Q: The target is RNA 2',3'-cyclic phosphodiesterase from Alphaproteobacteria, with this sequence: MIRLFTAIAIPPEIGQGLLPRQHGIEGARWRPLEAFHITLRFVGDVQEPAADDLDEALAEISAPAFDLELARVGHFGEGADIHAVWAGVEDSAPLRRLQKAHESAARAAGLKPETRVYTPHVTLAYLKKPAVPEVGAWIQTHNLLRSPTFHVDRFGLYSSWQTSAGSVYRLEREYPLL

The starting minibinder is: MSLEEYLRAYVRKLFSKNPKIKRPSFKEADKIVEKVIKEHGKKLDEEEQQKARVEFYRIFDEKKKEYKKQ

In silico complex, binder last:
Amino acid sequence: MIRLFTAIAIPPEIGQGLLPRQHGIEGARWRPLEAFHITLRFVGDVQEPAADDLDEALAEISAPAFDLELARVGHFGEGADIHAVWAGVEDSAPLRRLQKAHESAARAAGLKPETRVYTPHVTLAYLKKPAVPEVGAWIQTHNLLRSPTFHVDRFGLYSSWQTSAGSVYRLEREYPLL
Amino acid sequence: MSLEEYLRAYVRKLFSKNPKIKRPSFKEADKIVEKVIKEHGKKLDEEEQQKARVEFYRIFDEKKKEYKKQ
Repeated sequence: MIRLFTAIAIPPEIGQGLLPRQHGIEGARWRPLEAFHITLRFVGDVQEPAADDLDEALAEISAPAFDLELARVGHFGEGADIHAVWAGVEDSAPLRRLQKAHESAARAAGLKPETRVYTPHVTLAYLKKPAVPEVGAWIQTHNLLRSPTFHVDRFGLYSSWQTSAGSVYRLEREYPLL
Repeated sequence: MSLEEYLRAYVRKLFSKNPKIKRPSFKEADKIVEKVIKEHGKKLDEEEQQKARVEFYRIFDEKKKEYKKQ
């Protein structure tokens, strides 16, 4: 069993602009620079044959390279169930098309369809029962976030490994955009 | 010769033997890259070996596109 997802890596210079914002919520598990990414498709635990099928389908994706900007911040969950804060992604038709191609590739590999609306983001912290006013203040402080434009010319297939310090990601395959 | 040049040479050999070769599985690629690293003669740490596996697939996919255009 290997836990997989597909993603766009955040260039280090863009990720460094996020680090100063990683404070102000007590007990937050702030993600390190190397963990920053924009998920395209969560896959979960799969056996090797399914991983090989997925890799083959991902390799067939043909999509143009494009530019992105990070914009604003947000959270997942409500009230006591708030479990993440993140940097948002400026709306991008090329990104939405690429994500749809990843969904099609996942289905071609026999994975269950994803039914939730795709919300592109860069997770900055995981939270467990945070003080809701602190999350609110953090969002108000950082909601004008806008990164420099960065170029997206590839995506990756990553494995996820749990450690005592949190999730660690390993690049398994890398695929070019046109 | 660099490791990349060894990988490219190996990929050319694979396609000359079978122009319609299927994309290698994770296990098959691990074995290929291990063999190429031994032929190259350079010791690589775990991170360098992982980069070599990623590079092998990039080179393989480039070569496959060349054969599709023909």

A: The structures and the effects of every mutation come from computational prediction, not measurement.

Q: Before I order R23W with V54K, in the binder's loop and third helix respectively, does the pair hurt binding?

A: Yes, predicted binding suffers badly, so the starting design remains the baseline. The binder's Arg23 forms a salt bridge with target Asp55 and rests against Ala59, while its Val54 touches target Leu171. The mutant has no reliable placement. Losing the salt bridge or putting a charge against leucine could each be costly, but their effects can't be separated here.

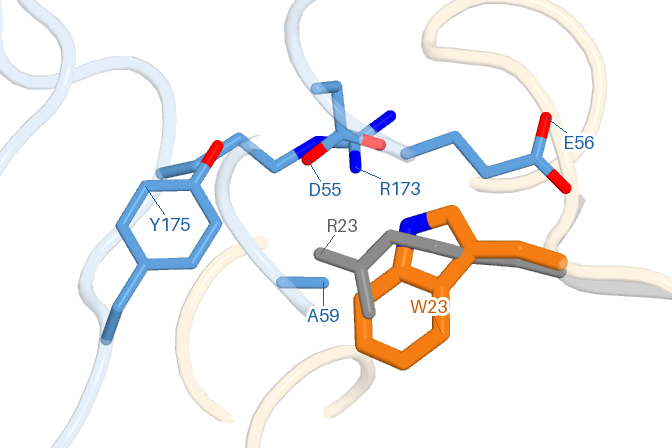
R23W is overlaid on the baseline pose near target Asp55, Ala59 and Arg173, with the old side chain gray, the new one orange and target residues blue. Only one of the repeated predictions is pictured each time, with dashes for its possible hydrogen bonds; the text follows the consensus of the predictions, so the two can differ.

Q: Should R23L be avoided?

A: Yes, predicted binding drops sharply. Leucine could in principle cover target Ala59, but it cannot pair with Asp55, and the binder finds no convincing position. Nonpolar contact alone seems insufficient.

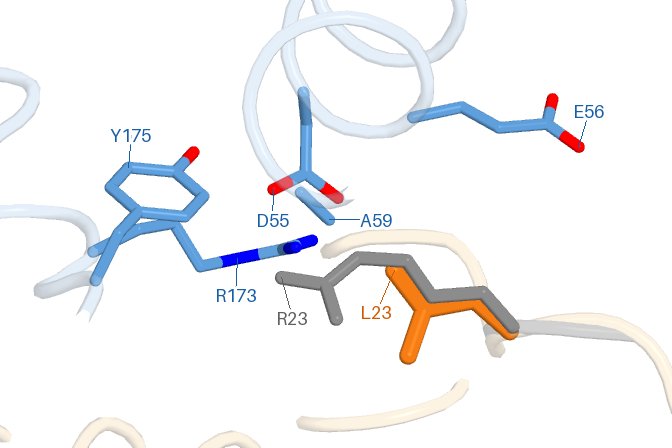
R23L is overlaid on the baseline pose near target Asp55, Glu56 and Ala59.

Q: Is R23Y an improvement over the baseline?

A: No, it's a predicted step backward. Tyrosine offers a ring and a hydroxyl, but no positive charge for target Asp55. The mutant's placement is uncertain, so I can't say what the ring touches.

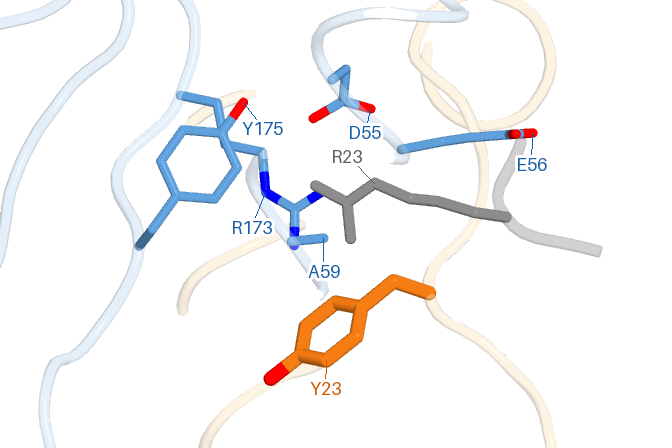
R23Y is shown with target Asp55, Ala59 and Tyr175.

Q: Does D61T, in the third helix, weaken the interaction?

A: No, the modelled interaction tightens, and this mutant becomes the baseline. The binder's Asp61 only grazes target Ala59, whereas Thr61 sits against target Pro176. Binder Val54 also gains contact with target Glu172. An uncharged side chain with a methyl group probably suits this nonpolar spot better than a carboxylate does.

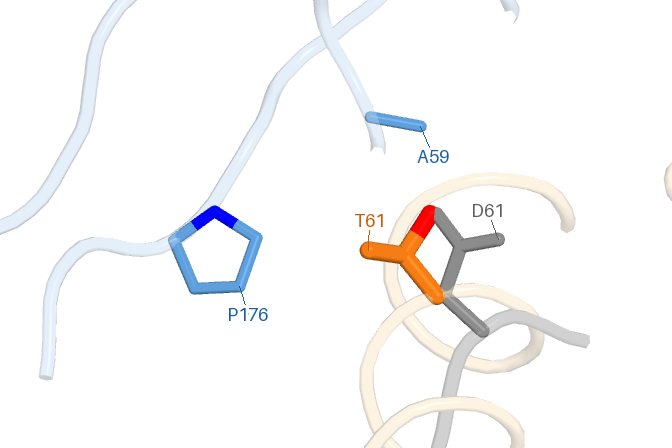
D61T is shown with target Ala59 and Pro176.

Q: Does Y57E, a turn earlier in that helix, make the binder stick better?

A: No, it makes predicted binding much worse. Binder Tyr57 lies against target Arg173 and hydrogen-bonds to it. Glutamate might seem a natural partner for arginine, but no dependable arrangement emerges. Repulsion from nearby target Asp55 is one possible reason.

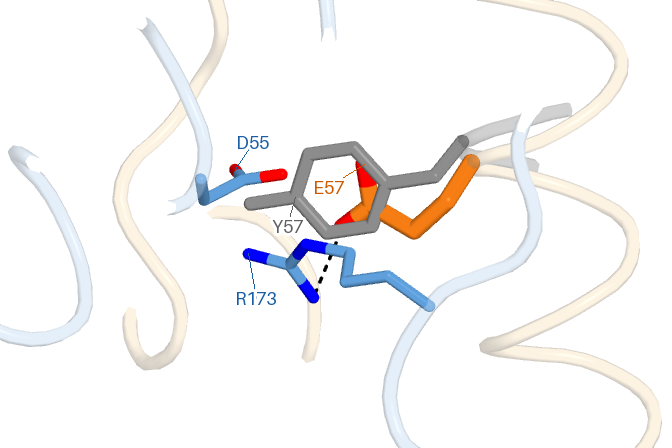
Y57E is shown with target Asp55 and Arg173.

Q: Is R23H, back in the loop, an upgrade over the baseline?

A: No, it's a large predicted downgrade, with no well-defined complex. Histidine is shorter than arginine and mostly neutral, so it probably cannot replace the salt bridge to target Asp55.

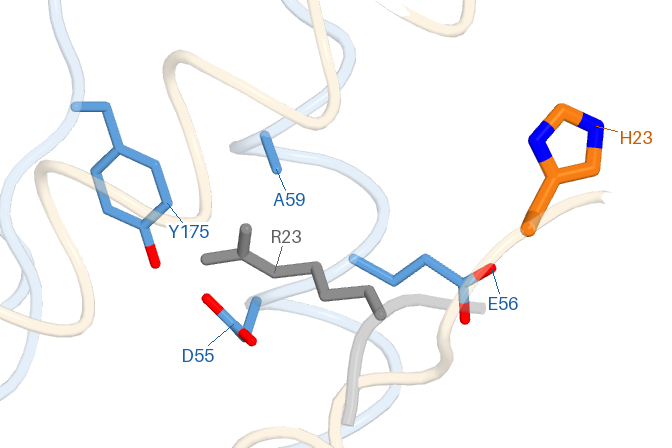
R23H is overlaid on the baseline pose near target Asp55, Glu56 and Ala59.

Q: Before P24K with T61L goes on my order sheet, does that combination hurt binding?

A: Yes, computed binding suffers greatly. In the baseline, loop residue Pro24 just brushes target Asp55, and Thr61 meets target Pro176. The mutant's contacts are too uncertain to read. Proline may hold the loop in shape beside binder Arg23, but neither mutation can be blamed individually.

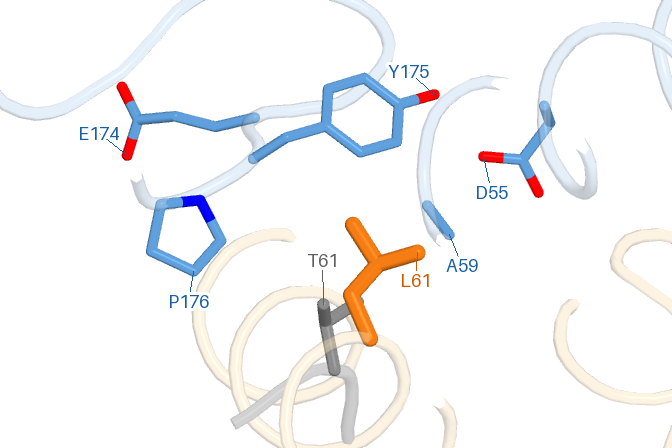
T61L is overlaid on the baseline pose near target Ala59, Tyr175 and Pro176.

Q: Should I avoid K27E, in the second helix?

A: Yes, binding is expected to fall steeply. Binder Lys27 forms a salt bridge with target Glu48, and the mutant cannot be placed with confidence. Reversing the charge probably turns that attraction into repulsion.

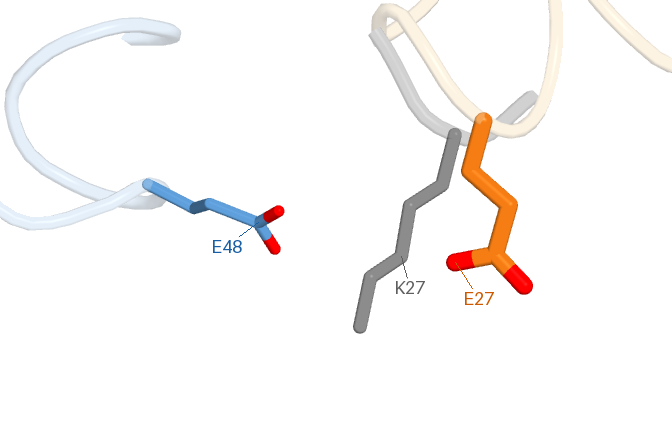
K27E is overlaid on the baseline pose near target Glu48.

Q: Does R23K improve on the baseline?

A: No, the prediction is a long step backward. Lysine keeps the positive charge, yet the binder has no clear docking position. Arginine's reach and its broad, hydrogen-bonding guanidinium group may both matter for engaging target Asp55 while lying against Ala59.

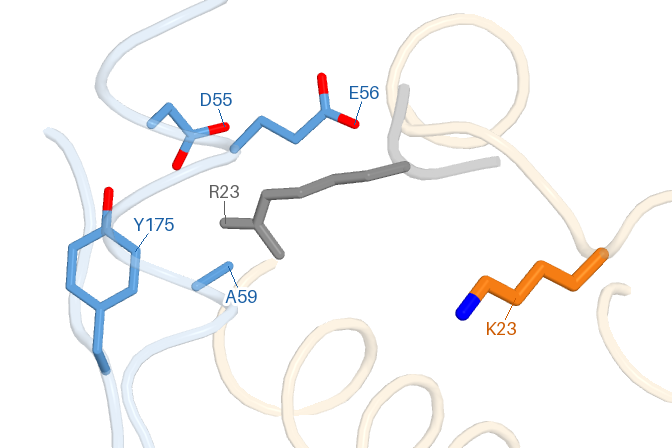
R23K is overlaid on the baseline pose near target Asp55, Glu56 and Ala59.

Q: Does Q50E, in the third helix, weaken the interaction?

A: Yes, it greatly weakens the modelled interaction and leaves the arrangement unresolved. Binder Gln50 rests against target Arg170 and hydrogen-bonds to Glu172 and the backbone of Leu171. Glutamate has a similar shape, but it lacks the amide's hydrogen-bond donor and may repel Glu172.

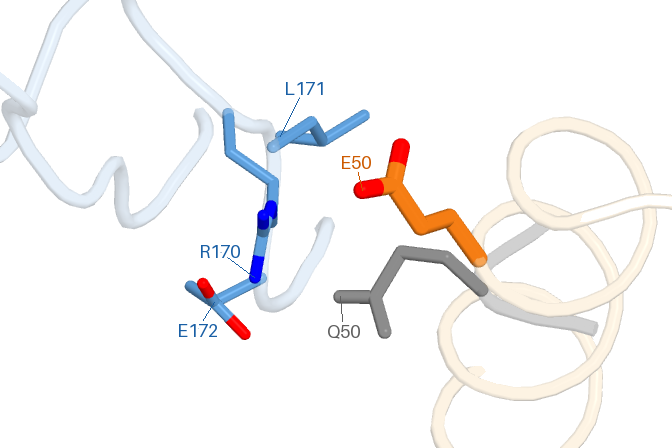
Q50E is shown with target Arg170, Leu171 and Glu172.

Q: Would R58E, further along that helix, help the binder stick?

A: No, predicted binding becomes far worse, without a trustworthy pose. Binder Arg58 makes only glancing contact with target Glu174, but an acid here would put like charges close together. Charge may matter even where direct contact is slight.

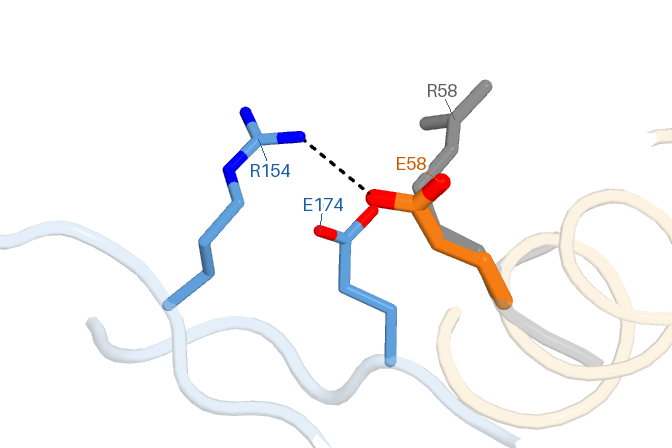
R58E is shown with target Arg154 and Glu174.

Q: Is F26Q, in the second helix, an upgrade?

A: No, it's a severe downgrade in predicted binding. Binder Phe26 nestles among target Ala51, Asp52, Asp55 and Arg173, and its backbone hydrogen-bonds to Asp52. With glutamine, the placement becomes doubtful. A flexible polar side chain probably cannot reproduce the ring's broad packing.

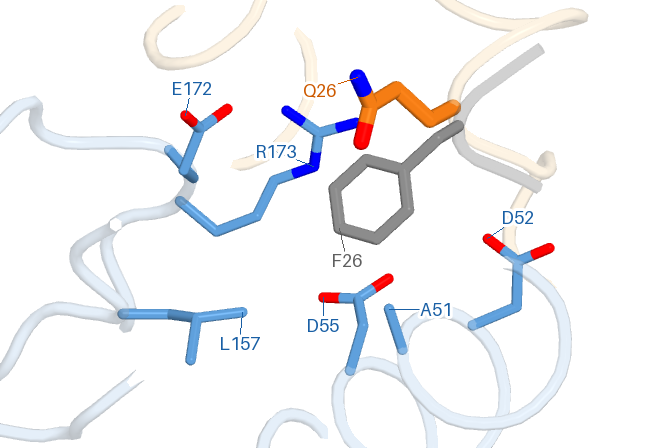
F26Q is overlaid on the baseline pose near target Ala51, Asp52, Asp55 and Arg173.

Q: Before I order the loop mutant R23Q, does it hurt binding?

A: Yes, predicted binding suffers, and no secure fit emerges. Glutamine can donate hydrogen bonds, but it cannot form arginine's salt bridge with target Asp55. The contacts don't explain why it costs less than lysine does.

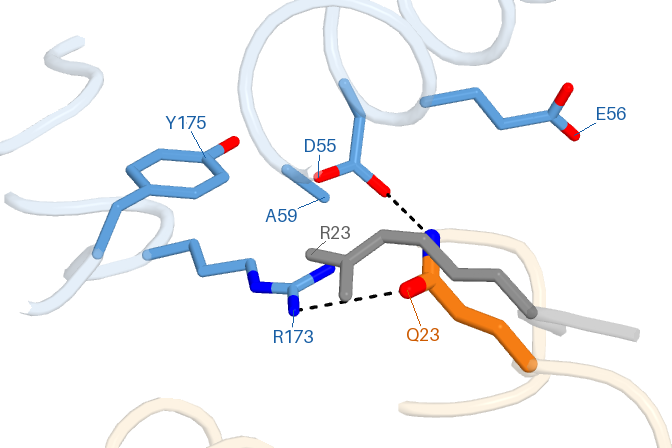
R23Q is shown with target Asp55, Ala59 and Arg173.

Q: Should Y57G, in the third helix, be avoided?

A: No, it boosts predicted binding greatly and joins D61T in the baseline. Tyrosine's hydrogen bond and packing with target Arg173 disappear, and Gly57 hardly reaches that residue, so the contacts don't account for the gain. Perhaps removing bulk lets the helix settle more comfortably, whereas glutamate here adds an unwelcome charge.

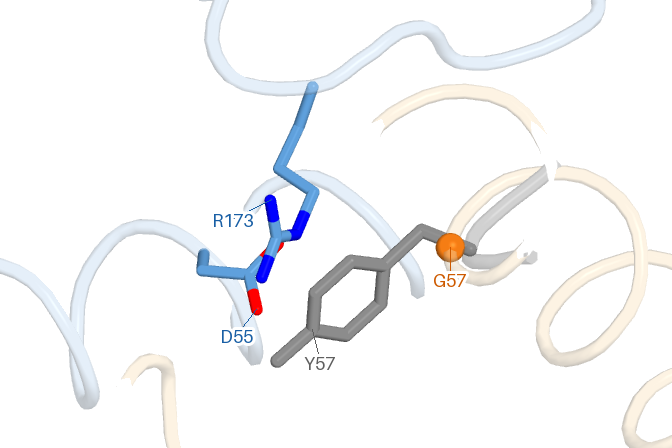
Y57G is shown with target Asp55 and Arg173.

Q: With Gly57 in place, is Q50E an improvement?

A: No, it's a major predicted setback. Binder Glu50 stays against target Arg170 and forms a salt bridge with it, but glutamine's hydrogen bonds to target Glu172 and the Leu171 backbone are lost. The new charge pair apparently cannot make up for an amide that both donates and accepts hydrogen bonds.

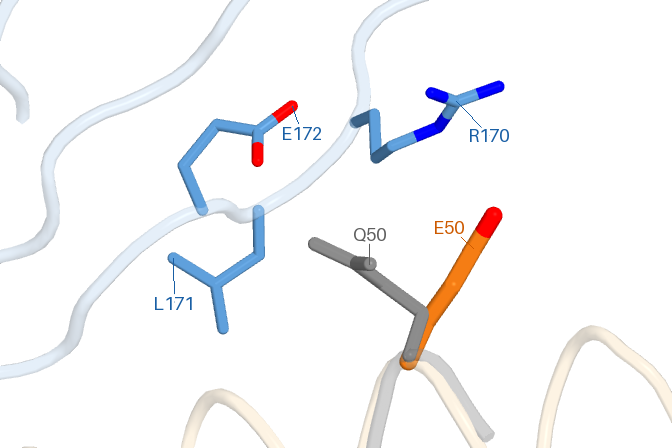
Q50E is shown beside target Arg170, Leu171 and Glu172.

Q: Do T61L and K65R together, both in the third helix, weaken the interaction?

A: No, the computed interaction tightens, and both enter the baseline. Binder Leu61 lies against target Ala59 and Tyr175, where threonine touches Pro176. Binder Arg65 keeps lysine's hydrogen bond to the backbone of target Ile61 and also bonds to the backbone of Pro176. Meanwhile, binder Arg58 gains a salt bridge with target Glu174 and contact with Pro176.

Both added packing and added hydrogen bonding could contribute, so the credit belongs to the pair. Leucine is evidently tolerated here, though the changed background prevents pinning the earlier loss on P24K.

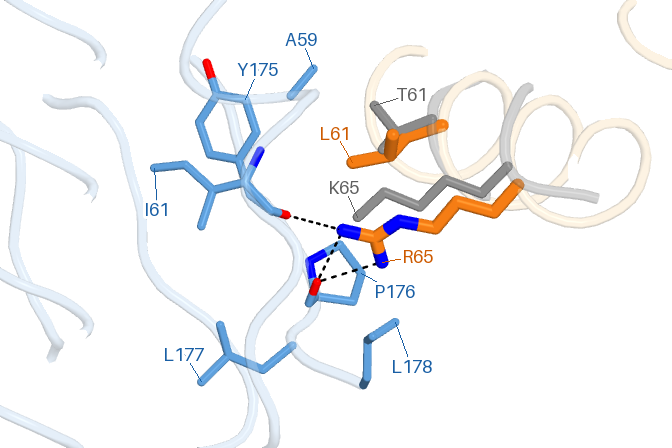
T61L and K65R are shown with target Ala59, Ile61, Tyr175 and Pro176.

Q: Does L61D, which restores the starting residue, make the binder stick better?

A: No, it makes predicted binding worse, so leucine stays. Binder Asp61 merely skims target Ala59 and no longer meets Tyr175. Binder Arg58 loses its salt bridge to target Glu174 and its packing against Pro176, while binder Arg65 loses its bond to the target Ile61 backbone. This suggests that a nonpolar residue here also supports its neighbours' contacts.

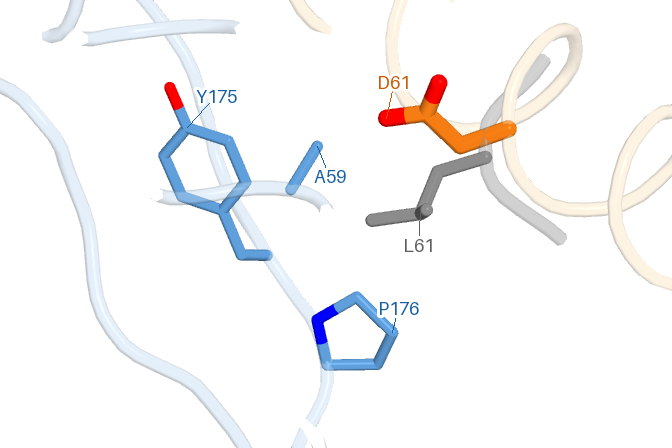
L61D is shown with target Ala59, Tyr175 and Pro176.

Q: Is S25E, in the loop, an upgrade over the baseline?

A: No, it's a steep predicted downgrade. Binder Ser25 lightly touches target Asp52 and Arg173. The mutant docks differently, with Glu25 just brushing target Leu144. A larger, negative side chain near Asp52 may disfavor the original arrangement.

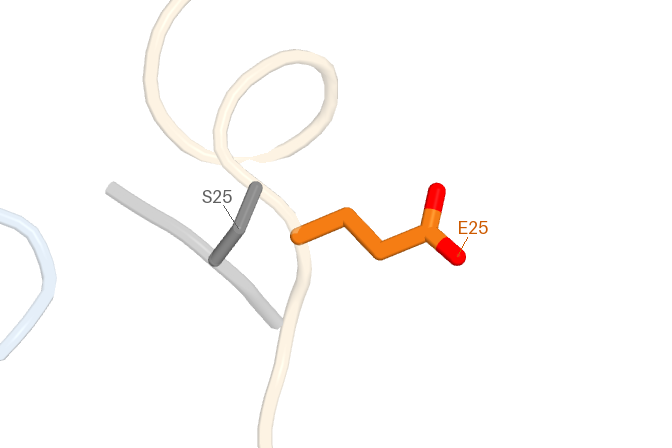
S25E is shown with the old binder overlaid on the new pose and no target residue near enough to draw.

Q: Which design comes out best overall?

A: The one carrying Y57G, D61L and K65R relative to the start. Its predicted binding is far better, and its interface is modelled with confidence. Its sequence is: MSLEEYLRAYVRKLFSKNPKIKRPSFKEADKIVEKVIKEHGKKLDEEEQQKARVEFGRIFLEKKREYKKQ

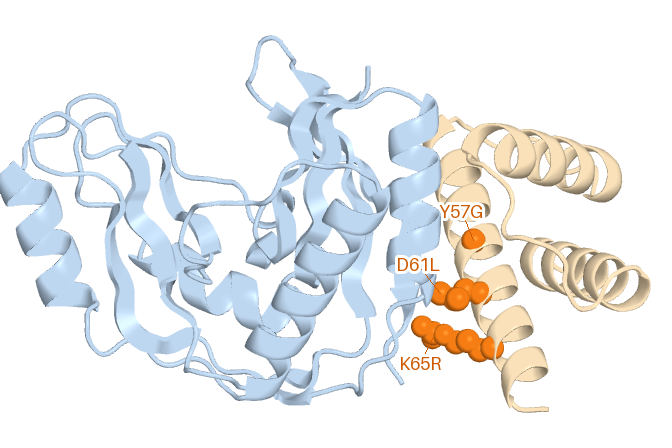
The whole final complex shows the target in pale blue and the binder in pale orange, with side chains that differ from the start as orange spheres.

Q: What does this target want from a binder?

A: Against the target's acidic helical surface, the predictions favor Arg23 paired with target Asp55, Lys27 paired with target Glu48, and the ring of Phe26 packed alongside. No tested replacement matches Arg23, not even lysine.

On the binder's third helix, they favor an amide at 50 for hydrogen bonding to the target strand, tiny glycine at 57, and nonpolar leucine at 61 against target Ala59 and Tyr175. Arg58 supplies a positive partner for target Glu174, and Arg65, favored together with Leu61, reaches the target backbone. Binder Val54 covers target Leu171, and binder Lys68 pairs with target Glu60, though neither is tested alone.

The predictions argue against acids at binder positions 25, 27, 50, 57, 58 and 61, probably because this face of the target already carries so much negative charge. They also disfavor trading Phe26 for glutamine, or giving up Gln50's hydrogen bonds for a salt bridge.